User: An aspartate in a loop of the bacterial sulfur carrier protein ThiS sits among several side chains of this nanobody. How do mutations in the nanobody affect the interface?
ThiS: MARLSLTINGEAHSLELETPHVESLLVALDIPSQKGVAVAVDDRVVPRSQWASTPISNGQHIEIIRATQGG
Starting nanobody: EVQLQASGGGFVQPGGSLRLSCAASGYINEFLRIGWFRQAPGKEREFVSAISVLGEGDTYYADSVKGRFTISRDNSKNTVYLQMNSLRAEDTATYYCAPARYRGGEWTPLDGDYWGQGTQVTVSS

Modelled complex:
């Protein structure tokens, strides 16, 4: 378990994660990994294929962007 | 690797208009935001405008250009534009585009060498 202090979508968060990676963060926030979700770490977009392998650290800025999906 | 190239500068009289283009060699969506910055001789580089390249495409402007400049994007062409209207002598500068971040109340380019030589805008009678 790692306790992280992050800014997520402009708001401060303190979270405990088993693995400090993007995918674990999305699971902890109950955000499904379905189509239409984009993530940026410190202003760099992280592709879905790299969520499980992209580390996150204290003080980072995370943006989670949900696009409206047309069918 | 993405590289950003600014173009479209020129010589124009006060009150005139120019449209700058920022073309990306790769996918512009690698960066959350793309911004325009400018530097006049003897002055420090300053922020002009930024646009989010994902989501709803939120736009941001320095106070000195609000109402005169419009930033836009065309993701199908990997390009960000800056429409500059009502140009003033004070807008004379070399204009650069770069990935941008907002931290501590300031817009700055991301670390790295993403921008080229820029494009010169000269506003003079």
């Amino acid at each position: 378990m790692a306790r992280l202090s992050l800014t997520i979508n402009g708001e401060a968060h303190s979270l405990e994660l088993e693995t400090p990676h993007v995918e674990s963060l999305l699971v902890a926030l109950d955000i499904p990994s379905q189509k239409g979700v984009a993530v940026a770490v410190d202003d760099r977009v992280v592709p879905r294929s790299q969520w499980a392998s992209t580390p996150i650290s204290n003080g980072q800025h995370i943006e989670i962007i949900r696009a409206t999906q047309g069918g | 690797e993405v590289q950003l190239q600014a173009s479209g500068g020129g010589f124009v009289q006060p009150g005139g208009s120019l449209r700058l283009s920022c073309a990306a060699s790769g996918y512009i969506n690698e960066f959350l935001r793309i911004g325009w910055f400018r530097q006049a001789p003897g002055k420090e580089r300053e922020f002009v405008s930024a646009i989010s390249v994902l989501g709803e495409g939120d736009t941001y402007y320095a106070d000195s250009v609000k109402g005169r400049f419009t930033i836009s994007r065309d993701n199908s062409k990997n390009t960000v534009y800056l429409q500059m209207n009502s140009l003033r002598a004070e807008d004379t500068a070399t204009y650069y585009c770069a990935p941008a971040r907002y931290r501590g109340g300031e817009w700055t380019p991301l670390d790295g060498d993403y921008w080229g030589q820029g494009t010169q805008v000269t506003v003079s009678s």

Expert: That is ThiS Asp43, numbering each chain sequentially. Its loop includes Arg44 and Val45, with Ala40, Glu63 and Ile65 on nearby strands. All structures here, and all verdicts on whether binding rises, falls or holds, come from computation rather than measurement. Each variant is compared with the template, the best design so far.

User: What about Phe31Gly with Arg103Asn? Phe31 in CDR1 rests against ThiS Arg44, while Arg103 in CDR3 forms a salt bridge with ThiS Asp43 and a hydrogen bond with His61.

Expert: Predicted binding is greatly reduced, and the nanobody cannot be placed reliably. Losing both an aromatic surface and a positive charge probably removes too much support.

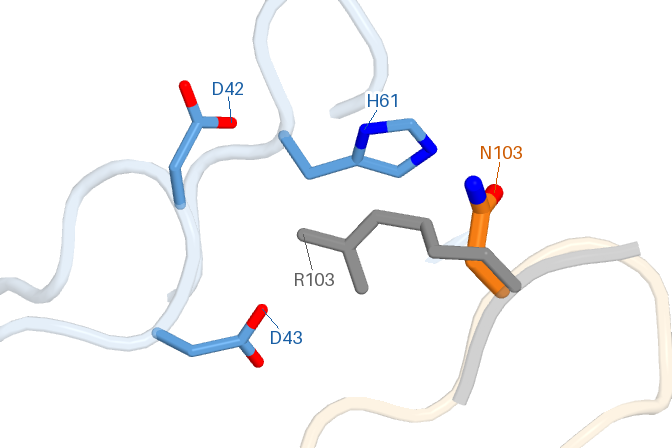
Arg103Asn overlaid on the template's pose near ThiS Asp42, Asp43 and His61, with the old side chain gray, the new one orange and target residues blue. These views use one predicted model apiece and draw its polar contacts as dashes; the text counts only contacts that most of the models share.

User: Suppose Arg103Glu replaces that same arginine, and Tyr114Leu replaces a CDR3 tyrosine hydrogen-bonded to ThiS Arg44?

Expert: The pair is expected to hurt, and the binding geometry becomes uncertain. Glutamate may repel ThiS Asp42 and Asp43, and leucine lacks tyrosine's hydroxyl.

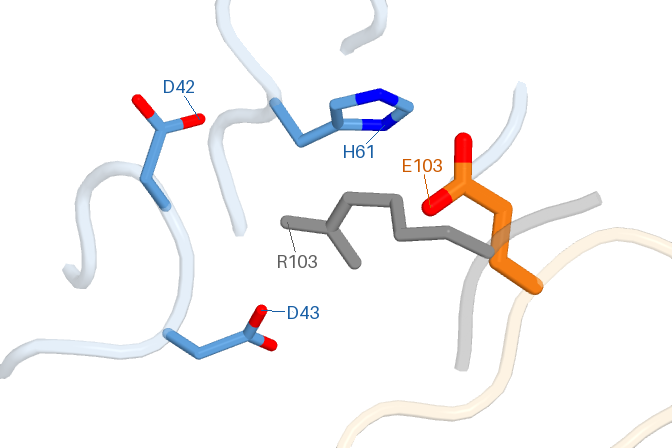
Arg103Glu beside ThiS Asp42, Asp43 and His61.

User: And Asn29Thr with Leu54Ile? Asn29 in CDR1 grazes ThiS Val45, and Leu54 in CDR2 lies against ThiS Val45 and Ile65.

Expert: Predicted binding is improved, making this the template. Thr29 still only grazes Val45, and Ile54 settles against Ile65. Isoleucine's shape may suit this hydrophobic patch, though either mutation could be responsible.

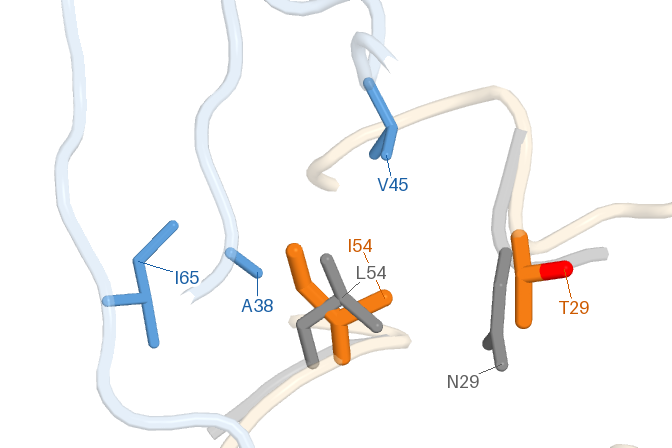
Leu54Ile and Asn29Thr with ThiS Ala38, Val45 and Ile65.

User: How about Glu30Thr, Ser52Leu and Thr108Gly? Glu30 in CDR1 shares a backbone hydrogen bond with ThiS Val45. Ser52 in CDR2 and Thr108 in CDR3 have no lasting target contact.

Expert: They are predicted to be tolerated, with about the same binding, so the template stays. Thr30 keeps the bond, which needs no particular side chain. Leu52 just brushes ThiS Ile65, and Gly108 makes no contact.

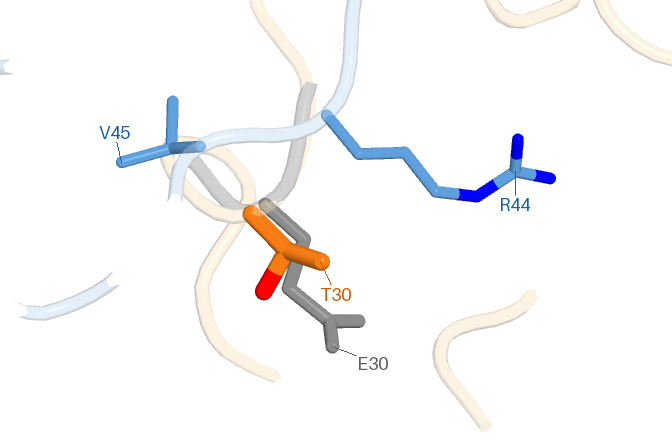
Glu30Thr near ThiS Arg44 and Val45.

User: What if Glu30Thr, at that backbone bond, comes with Asp58Ala, at a CDR2 position with no steady hold on ThiS?

Expert: This variant comes out behind in the prediction. The bond survives and Ala58 gains no contact, leaving the loss unexplained. Asp58Ala is the likelier cause, since Glu30Thr was tolerated in other company.

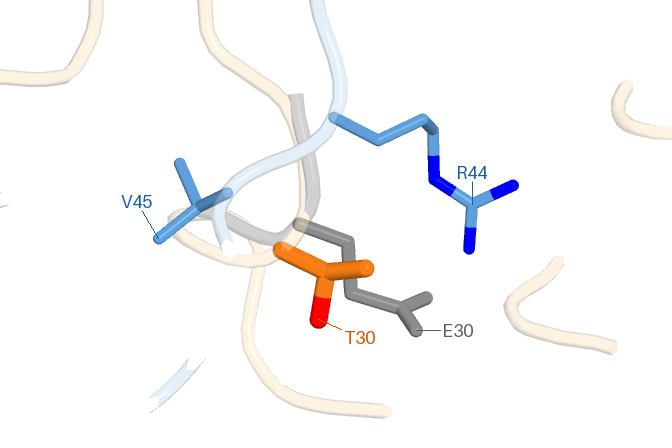
Glu30Thr with ThiS Arg44 and Val45.

User: Take Phe31Leu and Ile54Val, where the old side chains lean on ThiS Arg44 and Ile65, respectively.

Expert: Predicted binding is reduced. Both smaller side chains touch their partners only lightly. Nanobody Leu32 gains ThiS Ile65 but loses its backbone bond to Asp43, and nanobody Arg33 shifts its salt bridge from Asp43 to Glu63. Looser packing may let CDR1 slip.

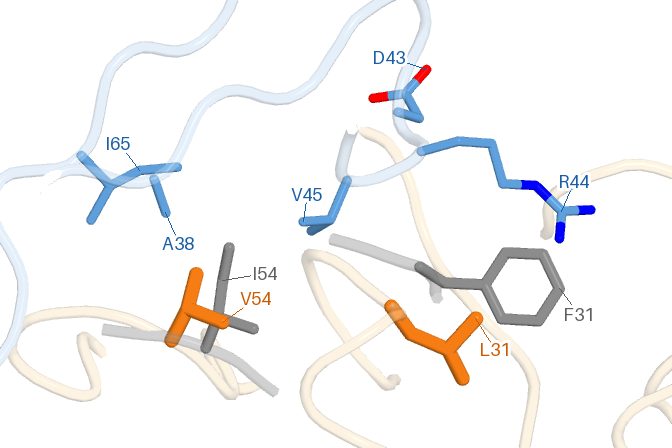
Ile54Val and Phe31Leu with ThiS Ala38, Asp43, Arg44, Val45 and Ile65.

User: What of Leu32Tyr with Arg103Met? Leu32 in CDR1 nestles against ThiS Ala40, Asp43 and Glu63 and bonds to the Asp43 backbone. Arg103 holds Asp43 and His61.

Expert: They are predicted to be severely damaging, and no trustworthy arrangement emerges. Tyrosine may crowd leucine's space, while methionine offers much of arginine's length without its charge.

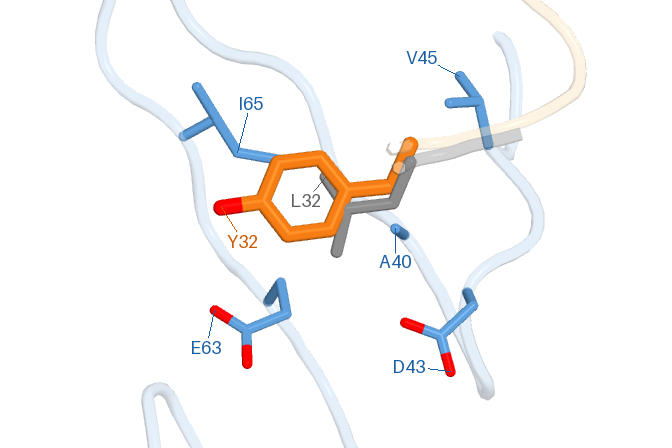
Leu32Tyr among ThiS Ala40, Asp43, Val45, Glu63 and Ile65.

User: And Arg33Ala with Ile54Val? Arg33 in CDR1 forms a salt bridge with ThiS Asp43, and Ile54 meets ThiS Ile65.

Expert: The variant falls far behind in the prediction, without a dependable pose. Alanine cannot pair with the aspartate, which probably matters, although the shorter valine may contribute.

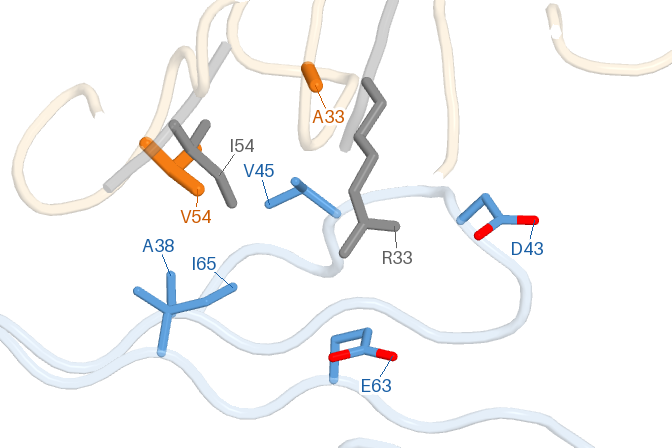
Ile54Val and Arg33Ala with ThiS Ala38, Asp43, Val45, Glu63 and Ile65.

User: How do Leu32His and Arg103Gln fare, at the two positions that contact ThiS Asp43 along with Ala40, Glu63 and His61?

Expert: They are expected to hurt badly, and the nanobody's placement is unresolved. Histidine puts a polar ring where a hydrophobic side chain sat, and glutamine can hydrogen-bond but cannot form a salt bridge. Either could account for it.

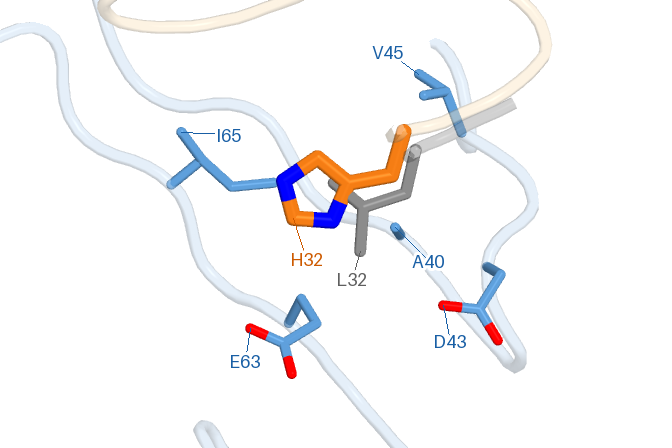
Leu32His among ThiS Ala40, Asp43, Val45, Glu63 and Ile65.

User: What about Ser52Leu with Val53Thr? Neither CDR2 residue steadily touches ThiS.

Expert: These are predicted to be advantageous and enter the template. Leu52 now rests against ThiS Ile65, while Thr53 makes no lasting contact. Extra hydrophobic packing is a plausible reason, but Ser52Leu also appeared in a neutral variant, so its context may matter.

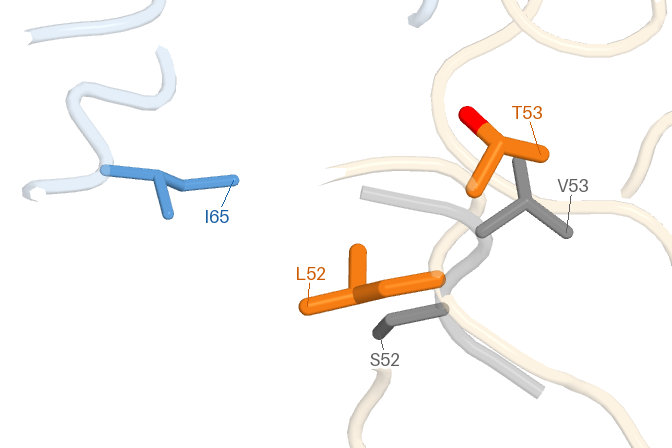
Ser52Leu and Val53Thr near ThiS Ile65.

User: Consider Leu32Ile and Ala100Lys. Leu32 still sits against ThiS Ala40, Asp43 and Glu63, and Ala100 in CDR3 skims Asp43.

Expert: Predicted binding is sharply reduced. Yet Ile32 keeps leucine's contacts and adds ThiS Ile65, Lys100 still skims Asp43, and nanobody Arg101 comes against that aspartate. The contacts do not explain the drop.

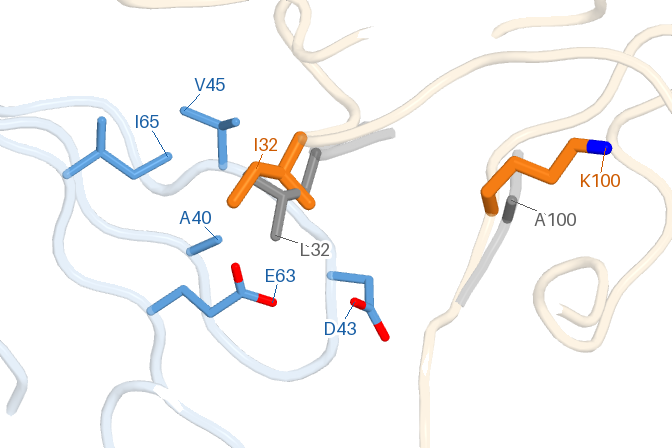
Leu32Ile and Ala100Lys with ThiS Ala40, Asp43, Val45, Glu63 and Ile65.

User: And Thr29Phe with Ile54Phe? Thr29 has a glancing contact with ThiS Val45, and Ile54 lies against ThiS Ile65.

Expert: This pair comes out far behind in the prediction. Phe29 remains peripheral, while Phe54 spreads over ThiS Gly36, Val37, Ala38, Ile65 and Ala67. Nanobody Leu32 gains Ile65 and Arg101 reaches Asp43, but Leu32 loses its packing there and Arg33 its salt bridge. The larger ring may lever CDR1 out of position.

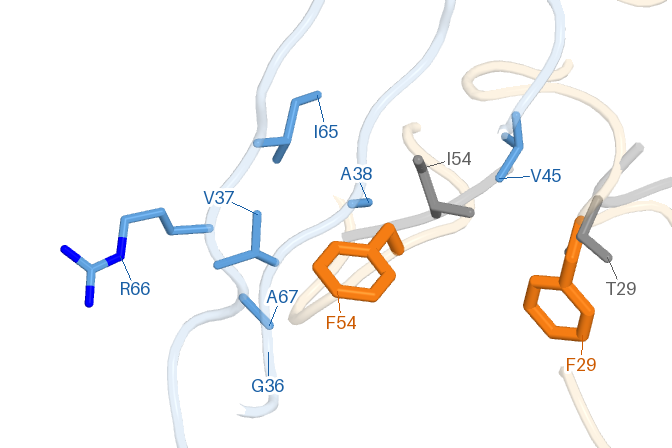
Ile54Phe and Thr29Phe with ThiS Gly36, Val37, Ala38, Val45, Ile65 and Ala67.

User: What do Glu30Thr, Tyr102Leu and Thr108Gly do? In this template, Glu30 has a salt bridge to ThiS Arg44 besides its backbone bond to Val45. The two CDR3 residues have no regular target contact.

Expert: They are expected to help, and all are carried forward. Thr30 gives up the salt bridge but keeps the backbone bond. Leu102 and Gly108 stay clear of ThiS, while nanobody Leu110 gains contact with Arg44. CDR3 may settle more favorably, though no single mutation can be credited.

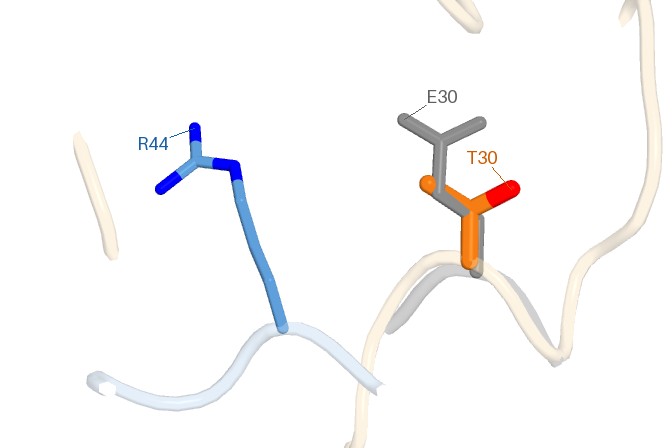
Glu30Thr beside ThiS Arg44.

User: How about Thr29Val with Arg103Asn? Thr29 brushes ThiS Val45, and Arg103 pairs with ThiS Asp43 while leaning on His61.

Expert: Predicted binding is much reduced. Val29 behaves like threonine, but Asn103 loses the salt bridge and only grazes His61. That points to the missing charge and reach of arginine.

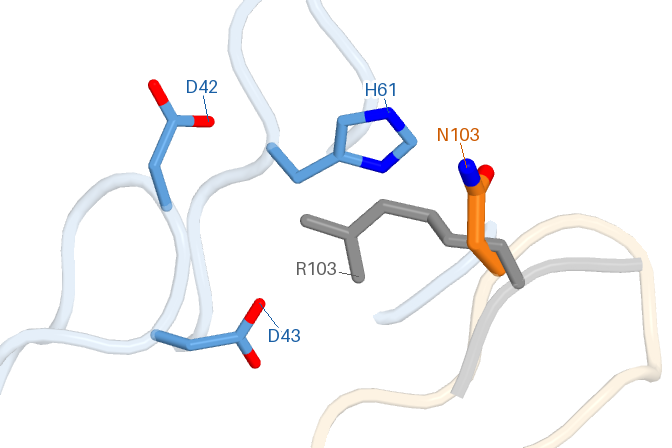
Arg103Asn near ThiS Asp42, Asp43 and His61.

User: And Thr29Ile, Thr30Pro and Ile54Val? Thr29 skims ThiS Val45, Thr30 bonds to its backbone, and Ile54 covers both Val45 and Ile65.

Expert: The combination is predicted to be damaging. Pro30 preserves the bond, but Ile29 loses contact, Val54 trades ThiS Ile65 for Ala38, and nanobody Leu110 leaves Arg44. Valine may be too short to cover the patch well, consistent with its earlier appearances.

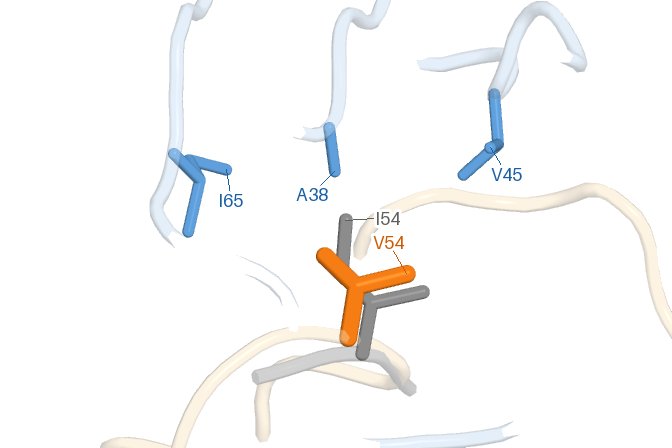
Ile54Val with ThiS Ala38, Val45 and Ile65.

User: What about Thr30Gly and Leu52Arg? Thr30 makes the backbone bond to ThiS Val45, and Leu52 touches ThiS Ile65 only lightly in this template.

Expert: They are expected to hurt. The bond persists and Arg52 lies against Ile65, so the contacts offer no clear cause. Glycine may loosen CDR1, or a charge may suit the hydrophobic patch poorly.

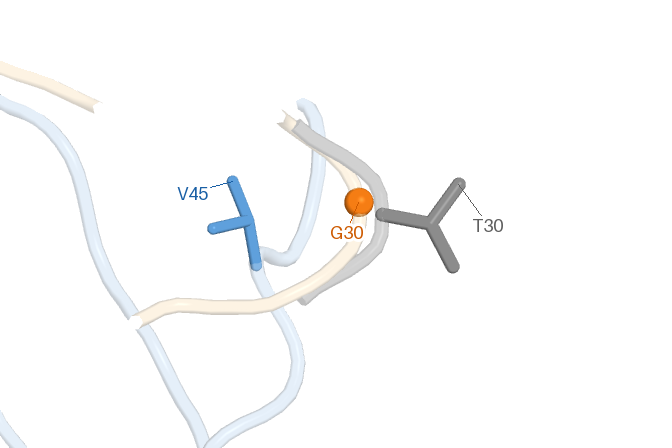
Thr30Gly beside ThiS Val45.

User: And Glu56Ala, Ala100Thr and Arg103Gly? Glu56 in CDR2 has no stable contact, Ala100 grazes ThiS Asp43, and Arg103 engages Asp43 and His61.

Expert: Predicted binding is greatly reduced. Thr100 and Gly103 both lose touch with ThiS. Ala56 reaches ThiS Gln69 and nanobody Arg101 forms a salt bridge with Asp43, but these apparently cannot replace Arg103.

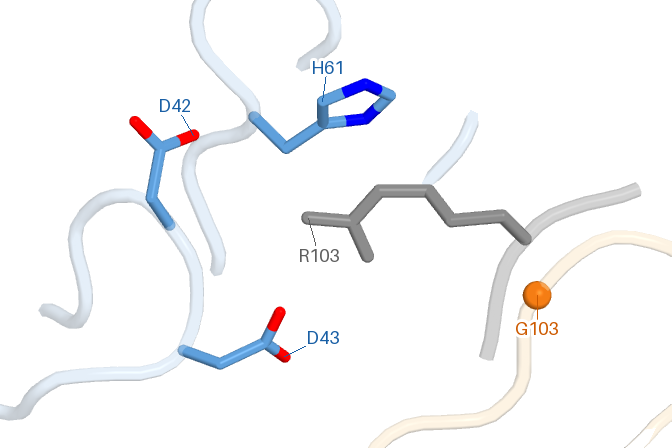
Arg103Gly near ThiS Asp42, Asp43 and His61.

User: Which design is best overall?

Expert: The template carrying Asn29Thr, Glu30Thr, Ser52Leu, Val53Thr, Leu54Ile, Tyr102Leu and Thr108Gly. Its predicted binding is far better than the starting nanobody's, though the modelled interface is only moderately certain.
Its sequence: EVQLQASGGGFVQPGGSLRLSCAASGYITTFLRIGWFRQAPGKEREFVSAILTIGEGDTYYADSVKGRFTISRDNSKNTVYLQMNSLRAEDTATYYCAPARLRGGEWGPLDGDYWGQGTQVTVSS

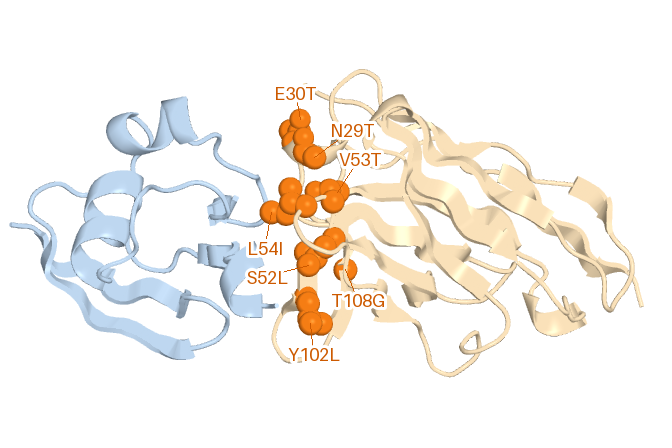
The whole final complex, with ThiS pale blue, the nanobody pale orange and side chains that differ from the start as orange spheres.

User: So what does ThiS want from a binder?

Expert: The predictions favor long, positively charged side chains at ThiS Asp43, supplied by nanobody Arg33 and Arg103, the latter also resting on His61. They favor leucine at nanobody position 32, against ThiS Ala40, Asp43 and Glu63, and backbone bonds from positions 30 and 32 to ThiS Val45 and Asp43.

ThiS Arg44 takes mixed partners from the nanobody: packing from Phe31 and Leu110, a hydrogen bond from Tyr114, and salt bridges from Asp111 and framework Glu1. The hydrophobic patch at ThiS Val45 and Ile65 suits medium aliphatic side chains, with isoleucine at nanobody position 54 and leucine nearby at 52.

The predictions argue against replacing either arginine or Leu32, shrinking Phe31, or putting valine or phenylalanine at 54, although each was tested only alongside other mutations. Extra contacts elsewhere do not appear to make up for a disturbed hold on ThiS Asp43.